# Mutating a nanobody against hemerythrin

The target is hemerythrin.

Target sequence: MGKHAIPEPYKWNDSFQVFYDSIDKQHQGLFDGVFAVEKAPGDGGKLAALVKIVGDHFSAEEAMMTAKNYPAFSDHKAKHDEFLGTIKGLSAPVDGKTVDFAKDWLVNHIKEIDFGYKGKL

Starting nanobody, numbered sequentially along the chain: QVQLVESGGGLVQAGGSLRLSCAASRRTSDRYTMAWFRQAPGKEREFVAKILLIGGTTTYGDSVKGRFTISRDKGKNTVYLQMDSLKPEDTAVYYCAAGDYFRAGPRPDGWDYWGQGTQVTVSS

The predicted pose of the binder on its target:
Amino acid sequence: MGKHAIPEPYKWNDSFQVFYDSIDKQHQGLFDGVFAVEKAPGDGGKLAALVKIVGDHFSAEEAMMTAKNYPAFSDHKAKHDEFLGTIKGLSAPVDGKTVDFAKDWLVNHIKEIDFGYKGKL
Amino acid sequence: QVQLVESGGGLVQAGGSLRLSCAASRRTSDRYTMAWFRQAPGKEREFVAKILLIGGTTTYGDSVKGRFTISRDKGKNTVYLQMDSLKPEDTAVYYCAAGDYFRAGPRPDGWDYWGQGTQVTVSS
């Protein structure tokens, strides 16, 4: 039910840029990770890899926000914590509804929430 | 269009327990979060608990953490609030809410659907 179209194939493109090189690279990795789970939903290794890269990315992004005293940090972190908690609770095989949720979450989180920090970190 | 109907409210002595139910008239999207809020007379509507329907992740307000439990019945469009160790301060109208996971948070303005509420009164 997100506001933004889900790319097909599911891959990062320039419309997702936040213009911080490390974050844009990490976002590319998140798209790849979600796509890998979509293609092999029974592969627990791919799910575990996704959980790790999401956690690492959230930590890095949050550190940038706290370093600048970003005003919306607490609301932003709450969204990170909820998503990370959700994917940590998953087991392979990951069902299609859950894959669709993760795809939608990432697209809309970047464009609706992450875009808020453009030029401010 | 989804209608939410709360039930299970009533009068209970302090220290007691009560279980609220919220039935949805239609299956909500799996991308929805469902929540309980409460409003005491003269106060703002306060977040109590929410459950993300994908994965079942729960979040609680600080004043109820450890005493209240939100849960769902996957076979029915129903969420529950188990309220234990009730205090007079828990006296309020309890509202069920549903909203898109992305906008739905501890503030009331992100929620798409609301029930009419059920009264809980905790006597000392």

All structures and effects on binding described here were computed rather than measured, and may be mistaken.

## Trial 1: isoleucine 54 to serine, aspartate 100 to glutamate, tyrosine 101 to phenylalanine

These mutations in CDR2 and CDR3 made a far poorer predicted binder, and the starting design remained the parent sequence. Binder Ile54 and Tyr101 had both rested against target Phe101, with the tyrosine also packing on target Trp105 and hydrogen bonding to its backbone and to Asp104. Binder Asp100 had only grazed target Met1. The variant could not be placed reliably, so its contacts offered no explanation.

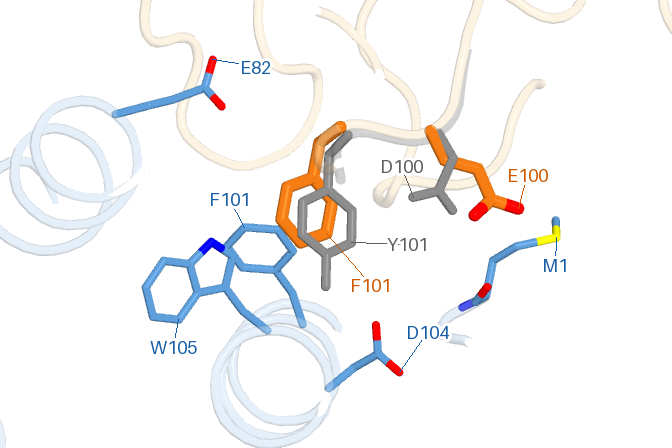
Tyrosine 101 to phenylalanine and aspartate 100 to glutamate, overlaid on the parent's pose near target Met1, Phe101, Asp104 and Trp105, with old side chains gray, new ones orange and target residues blue. The close-ups each come from a single predicted structure, whose polar contacts are dashed; the discussion ignores those that don't recur across predictions.

## Trial 2: arginine 31 to tyrosine, isoleucine 54 to phenylalanine, phenylalanine 102 to methionine

With one mutation in each CDR, the variant was a far better predicted binder and became the parent sequence. Binder Tyr31 gave up arginine's salt bridge to target Asp104 and hydrogen bond to Met1, but packed on both residues and on Phe101. Binder Phe54 extended isoleucine's contact with target Phe101 to Thr86, Lys97 and Thr98. Binder Met102 reached target Trp105 and kept Asn108 and His109, while leaving Glu112 and Ile113.

The backbones of binder Tyr101 and Ala104 also gained hydrogen bonds to target Lys79. Fuller burial of the target's aromatic side chains plausibly helped, although this trial could not divide the credit.

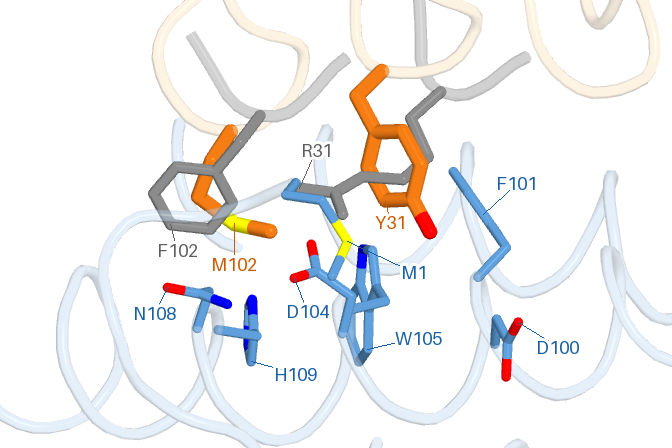
Phenylalanine 102 to methionine and arginine 31 to tyrosine, with target Met1, Phe101, Asp104, Trp105, Asn108 and His109.

## Trial 3: arginine 107 to lysine

This CDR3 mutation gave an equally good predicted binder and was not kept. Binder Arg107 had no stable contact in this parent, and lysine only brushed target Asp75. Preserving the charge at the edge of the interface apparently changed little.

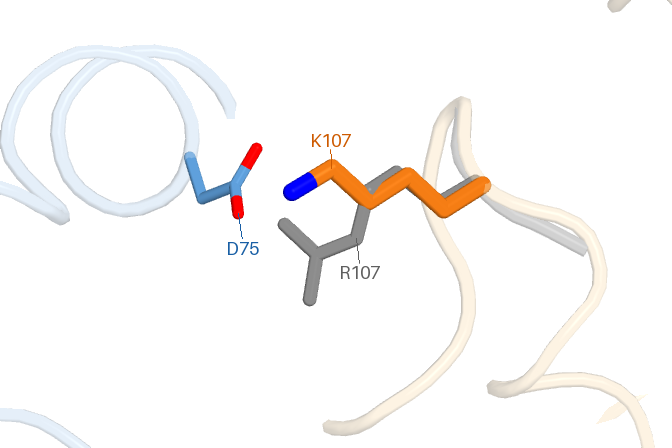
Arginine 107 to lysine, beside target Asp75.

## Trial 4: proline 106 to alanine

A better predicted binder resulted from this CDR3 mutation, which joined the parent sequence. Neither side chain touched the target consistently, so contacts did not explain the gain. Removing proline's backbone constraint may have let the loop settle more favorably.

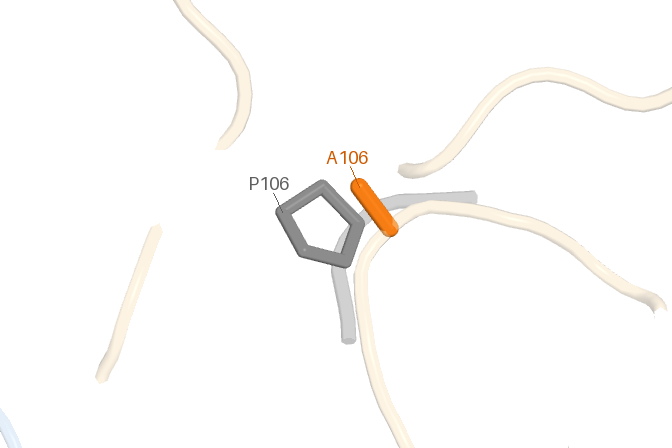
Proline 106 to alanine, with no target residue near enough to draw.

## Trial 5: phenylalanine 54 to isoleucine, threonine 57 to isoleucine, tyrosine 101 to leucine

The variant with these CDR2 and CDR3 mutations was a far poorer predicted binder and was discarded. Binder Ile54 retained only target Phe101 of the ring's four partners. Binder Ile57, lacking a hydroxyl, lost the hydrogen bond to target Thr86. Binder Leu101 still packed on target Phe101 and Trp105 but could not supply tyrosine's side-chain hydrogen bonds. New contacts from binder Ser29 and Tyr32 apparently failed to offset these losses and the reduced packing of binder Tyr31 and Leu52.

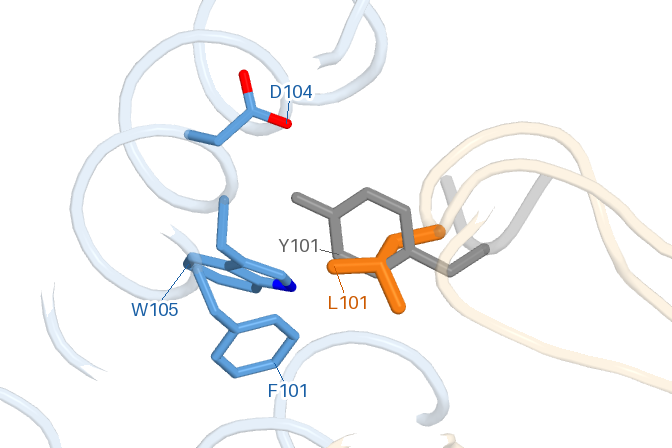
Tyrosine 101 to leucine, with target Phe101, Asp104 and Trp105.

## Trial 6: tyrosine 31 to leucine, leucine 52 to proline, phenylalanine 54 to tryptophan

Together, these CDR1 and CDR2 mutations produced a far poorer predicted binder, leaving the parent sequence unchanged. All three original binder residues had packed on target Phe101. No dependable pose emerged, so the cause was uncertain, though proline could have distorted the CDR2 backbone and tryptophan could have crowded its neighbors.

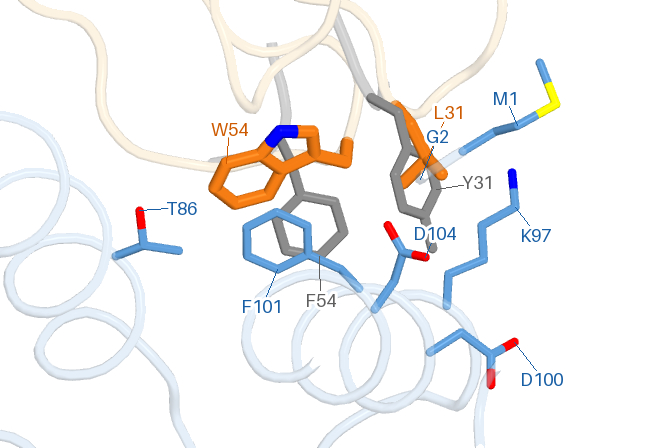
Tyrosine 31 to leucine and phenylalanine 54 to tryptophan, with target Met1, Thr86, Lys97, Phe101 and Asp104.

## Trial 7: methionine 102 to phenylalanine

Restoring the original CDR3 residue made a far poorer predicted binder, so methionine stayed. The ring touched target Gly2, Asn108 and Glu112 but lost Trp105 and His109, and neighboring binder Tyr101 lost its backbone hydrogen bond to target Lys79. Flexible methionine probably fitted this surface better than a rigid ring. As a single mutation, this trial showed that Met102 mattered to the prediction in this parent.

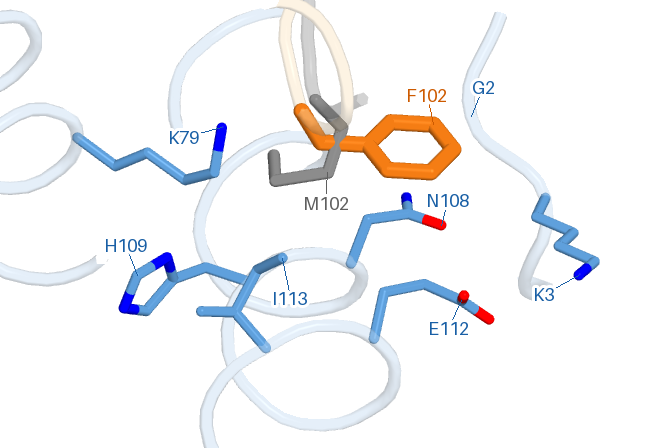
Methionine 102 to phenylalanine, with target Gly2, Lys79, Asn108, His109 and Glu112.

## Trial 8: tyrosine 101 to valine, methionine 102 to phenylalanine

This adjacent CDR3 pair yielded a far poorer predicted binder and was dropped. Binder Val101 still touched target Phe101, but lost the packing on Trp105 and both side-chain hydrogen bonds. Binder Phe102 reached target Trp105 here, yet lost His109 and its backbone bond to Lys79. Because Phe102 alone had been costly, valine's own effect remained unclear.

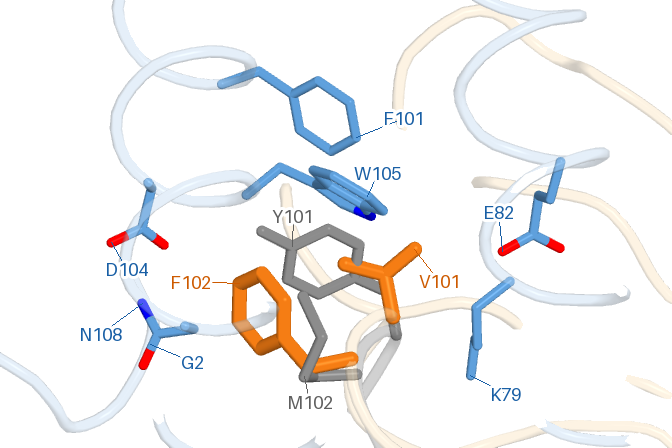
Methionine 102 to phenylalanine and tyrosine 101 to valine, with target Lys79, Phe101, Asp104, Trp105 and Asn108.

## Trial 9: tyrosine 31 to lysine, threonine 57 to arginine, methionine 102 to histidine

The design carrying these mutations, one per CDR, was a far poorer predicted binder and was set aside. Binder Lys31 packed only on target Met1, losing Phe101 and Asp104. Binder Arg57 lost the hydrogen bond to target Thr86 and lay against Glu82 and Gly85. Binder His102 gained a hydrogen bond to target Asp104 but left His109 and Glu112. Neither new positive charge formed a salt bridge, so little seemed to repay the lost packing.

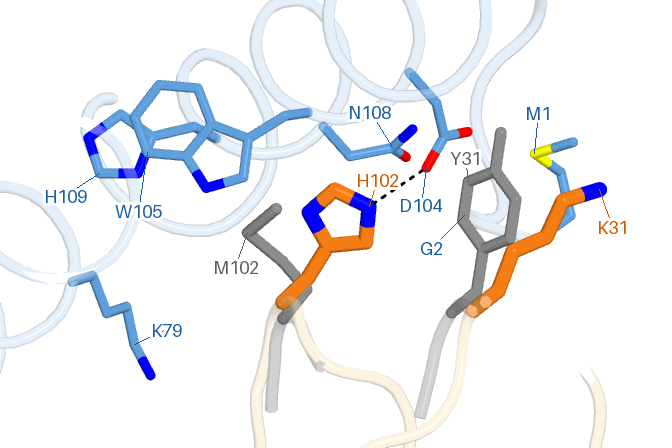
Methionine 102 to histidine and tyrosine 31 to lysine, with target Met1, Asp104, Trp105, Asn108 and His109.

## Trial 10: threonine 28 to isoleucine, threonine 33 to serine

These CDR1 mutations gave a better predicted binder, and both entered the parent sequence. Neither threonine had a lasting target contact. Binder Ile28 likewise had none, and Ser33 only skimmed target Glu82. The contacts therefore did not account for the gain, which could have come from either mutation or both.

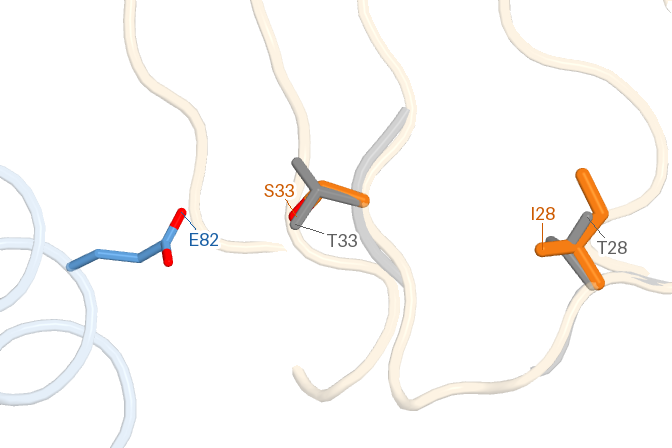
Threonine 33 to serine and threonine 28 to isoleucine, with target Glu82.

## Trial 11: tyrosine 101 to phenylalanine

Removing this CDR3 hydroxyl left a comparable predicted binder, and tyrosine was retained. The side-chain hydrogen bonds disappeared, but the ring still packed on target Phe101 and Trp105 and added Gly2 and Asn108. Binder Tyr31 meanwhile formed hydrogen bonds to target Asp104 and the backbone of target Asp100. The hydroxyl at binder position 101 thus seemed dispensable here, perhaps because Tyr31 compensated.

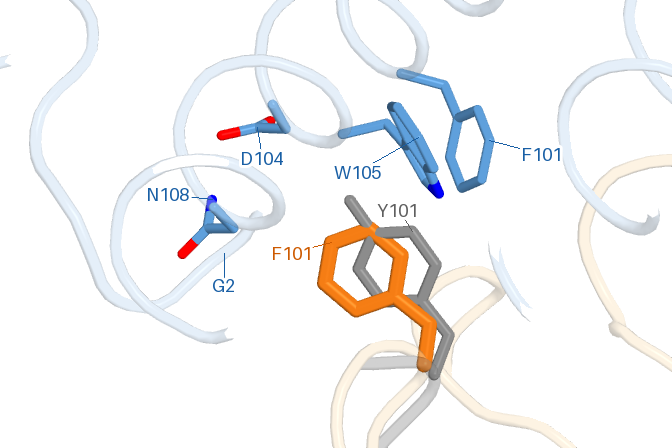
Tyrosine 101 to phenylalanine, with target Gly2, Phe101, Asp104, Trp105 and Asn108.

## Trial 12: tyrosine 31 to phenylalanine, arginine 103 to phenylalanine, alanine 104 to phenylalanine

Placing three phenylalanines in CDR1 and CDR3 made a far poorer predicted binder, and none was kept. Binder Tyr31 had packed on target Met1, Phe101 and Asp104. Binder Arg103 had lightly touched target Lys79, to which binder Ala104 made a backbone hydrogen bond. Bulky rings may have disturbed that stretch of CDR3, but no trustworthy pose was available to confirm this.

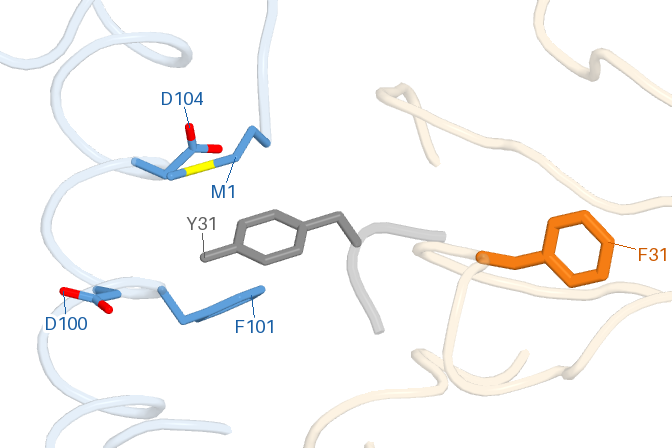
Tyrosine 31 to phenylalanine, overlaid on the parent's pose near target Met1, Asp100, Phe101 and Asp104.

## Trial 13: tyrosine 31 to leucine, phenylalanine 54 to methionine, tyrosine 101 to tryptophan

A far poorer predicted binder came from these mutations across the three CDRs, and the parent sequence stood. All three original binder rings had lain against target Phe101. Replacing two with aliphatic chains and enlarging the third may have spoiled that fit, although the variant's position was too uncertain to tell.

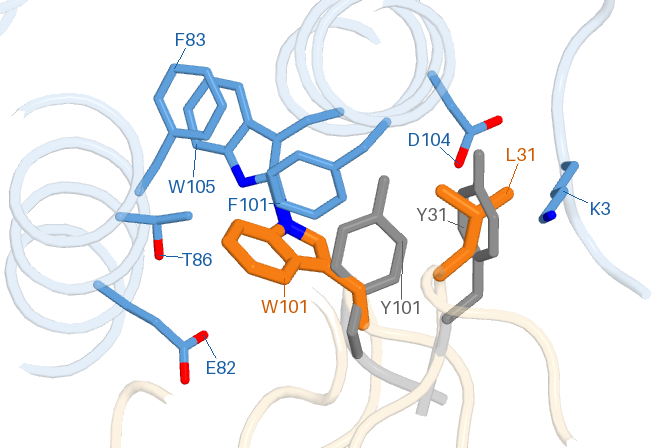
Tyrosine 101 to tryptophan and tyrosine 31 to leucine, with target Glu82, Phe101, Asp104 and Trp105.

## Trial 14: leucine 52 to histidine, arginine 107 to serine

This CDR2 and CDR3 pair was not adopted, as it gave a far poorer predicted binder. Binder His52 kept leucine's contacts with target Glu82 and Phe101 but brought a more polar group to them. In this parent, binder Arg107 formed a salt bridge with target Asp75, which serine could not replace. Either change might have caused the decline.

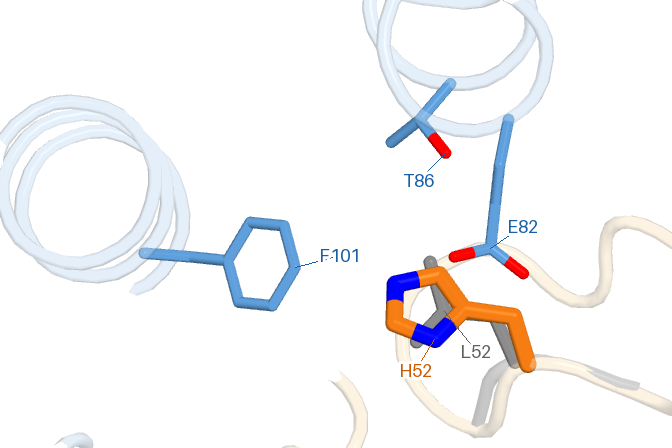
Leucine 52 to histidine, with target Glu82, Thr86 and Phe101.

## Trial 15: tyrosine 31 to histidine, leucine 52 to proline

With these CDR1 and CDR2 mutations, the nanobody was a far poorer predicted binder, and neither was carried forward. Both original residues had helped cover target Phe101. As with the earlier Pro52 variant, no reliable pose was found, but proline was never tested alone.

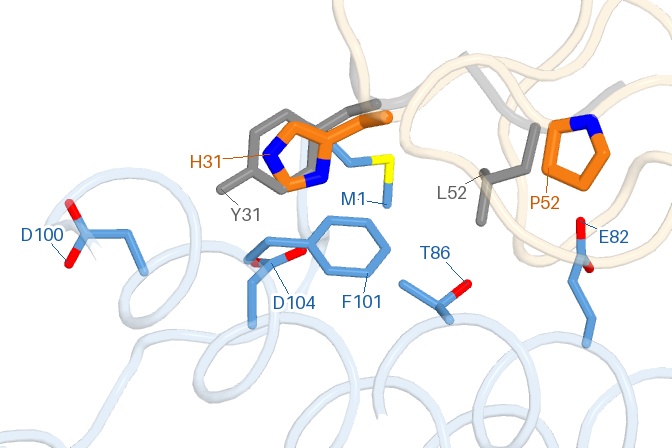
Tyrosine 31 to histidine and leucine 52 to proline, with target Met1, Glu82, Phe101 and Asp104.

## The final design and what the target favors

The best design came from trial 10. It carried Ile28, Tyr31, Ser33, Phe54, Met102 and Ala106, and was a far better predicted binder than the start, with a confidently modelled interface.

Final sequence: QVQLVESGGGLVQAGGSLRLSCAASRRISDYYSMAWFRQAPGKEREFVAKILLFGGTTTYGDSVKGRFTISRDKGKNTVYLQMDSLKPEDTAVYYCAAGDYMRAGARPDGWDYWGQGTQVTVSS

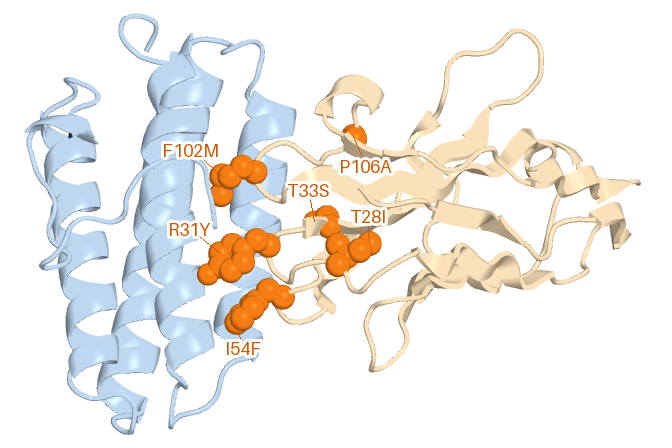
The final complex, with the target pale blue, the binder pale orange and side chains that differ from the start shown as orange spheres.

The predictions favor surrounding target Phe101 with binder Tyr31, Leu52, Phe54 and an aromatic residue at 101, where tyrosine and phenylalanine served about equally. At binder position 102 they favor flexible methionine, lying against target Trp105, Asn108 and His109.

Polar contacts complete the modelled interface. Binder Lys50 pairs with target Glu82, Thr57 hydrogen bonds to target Thr86, and Arg107 pairs with target Asp75, while the binder backbone at 101, 102 and 104 holds target Lys79. Away from these contacts, the predictions favor Ala106 over proline, and Ile28 together with Ser33.

The clearest residue to avoid is phenylalanine at binder position 102. With less certainty, because these changes were only tried in combinations, the predictions also disfavor proline or histidine at 52, loss of the hydroxyl at 57, bulky rings at 103 and 104, and non-aromatic side chains at 31, 54 or 101.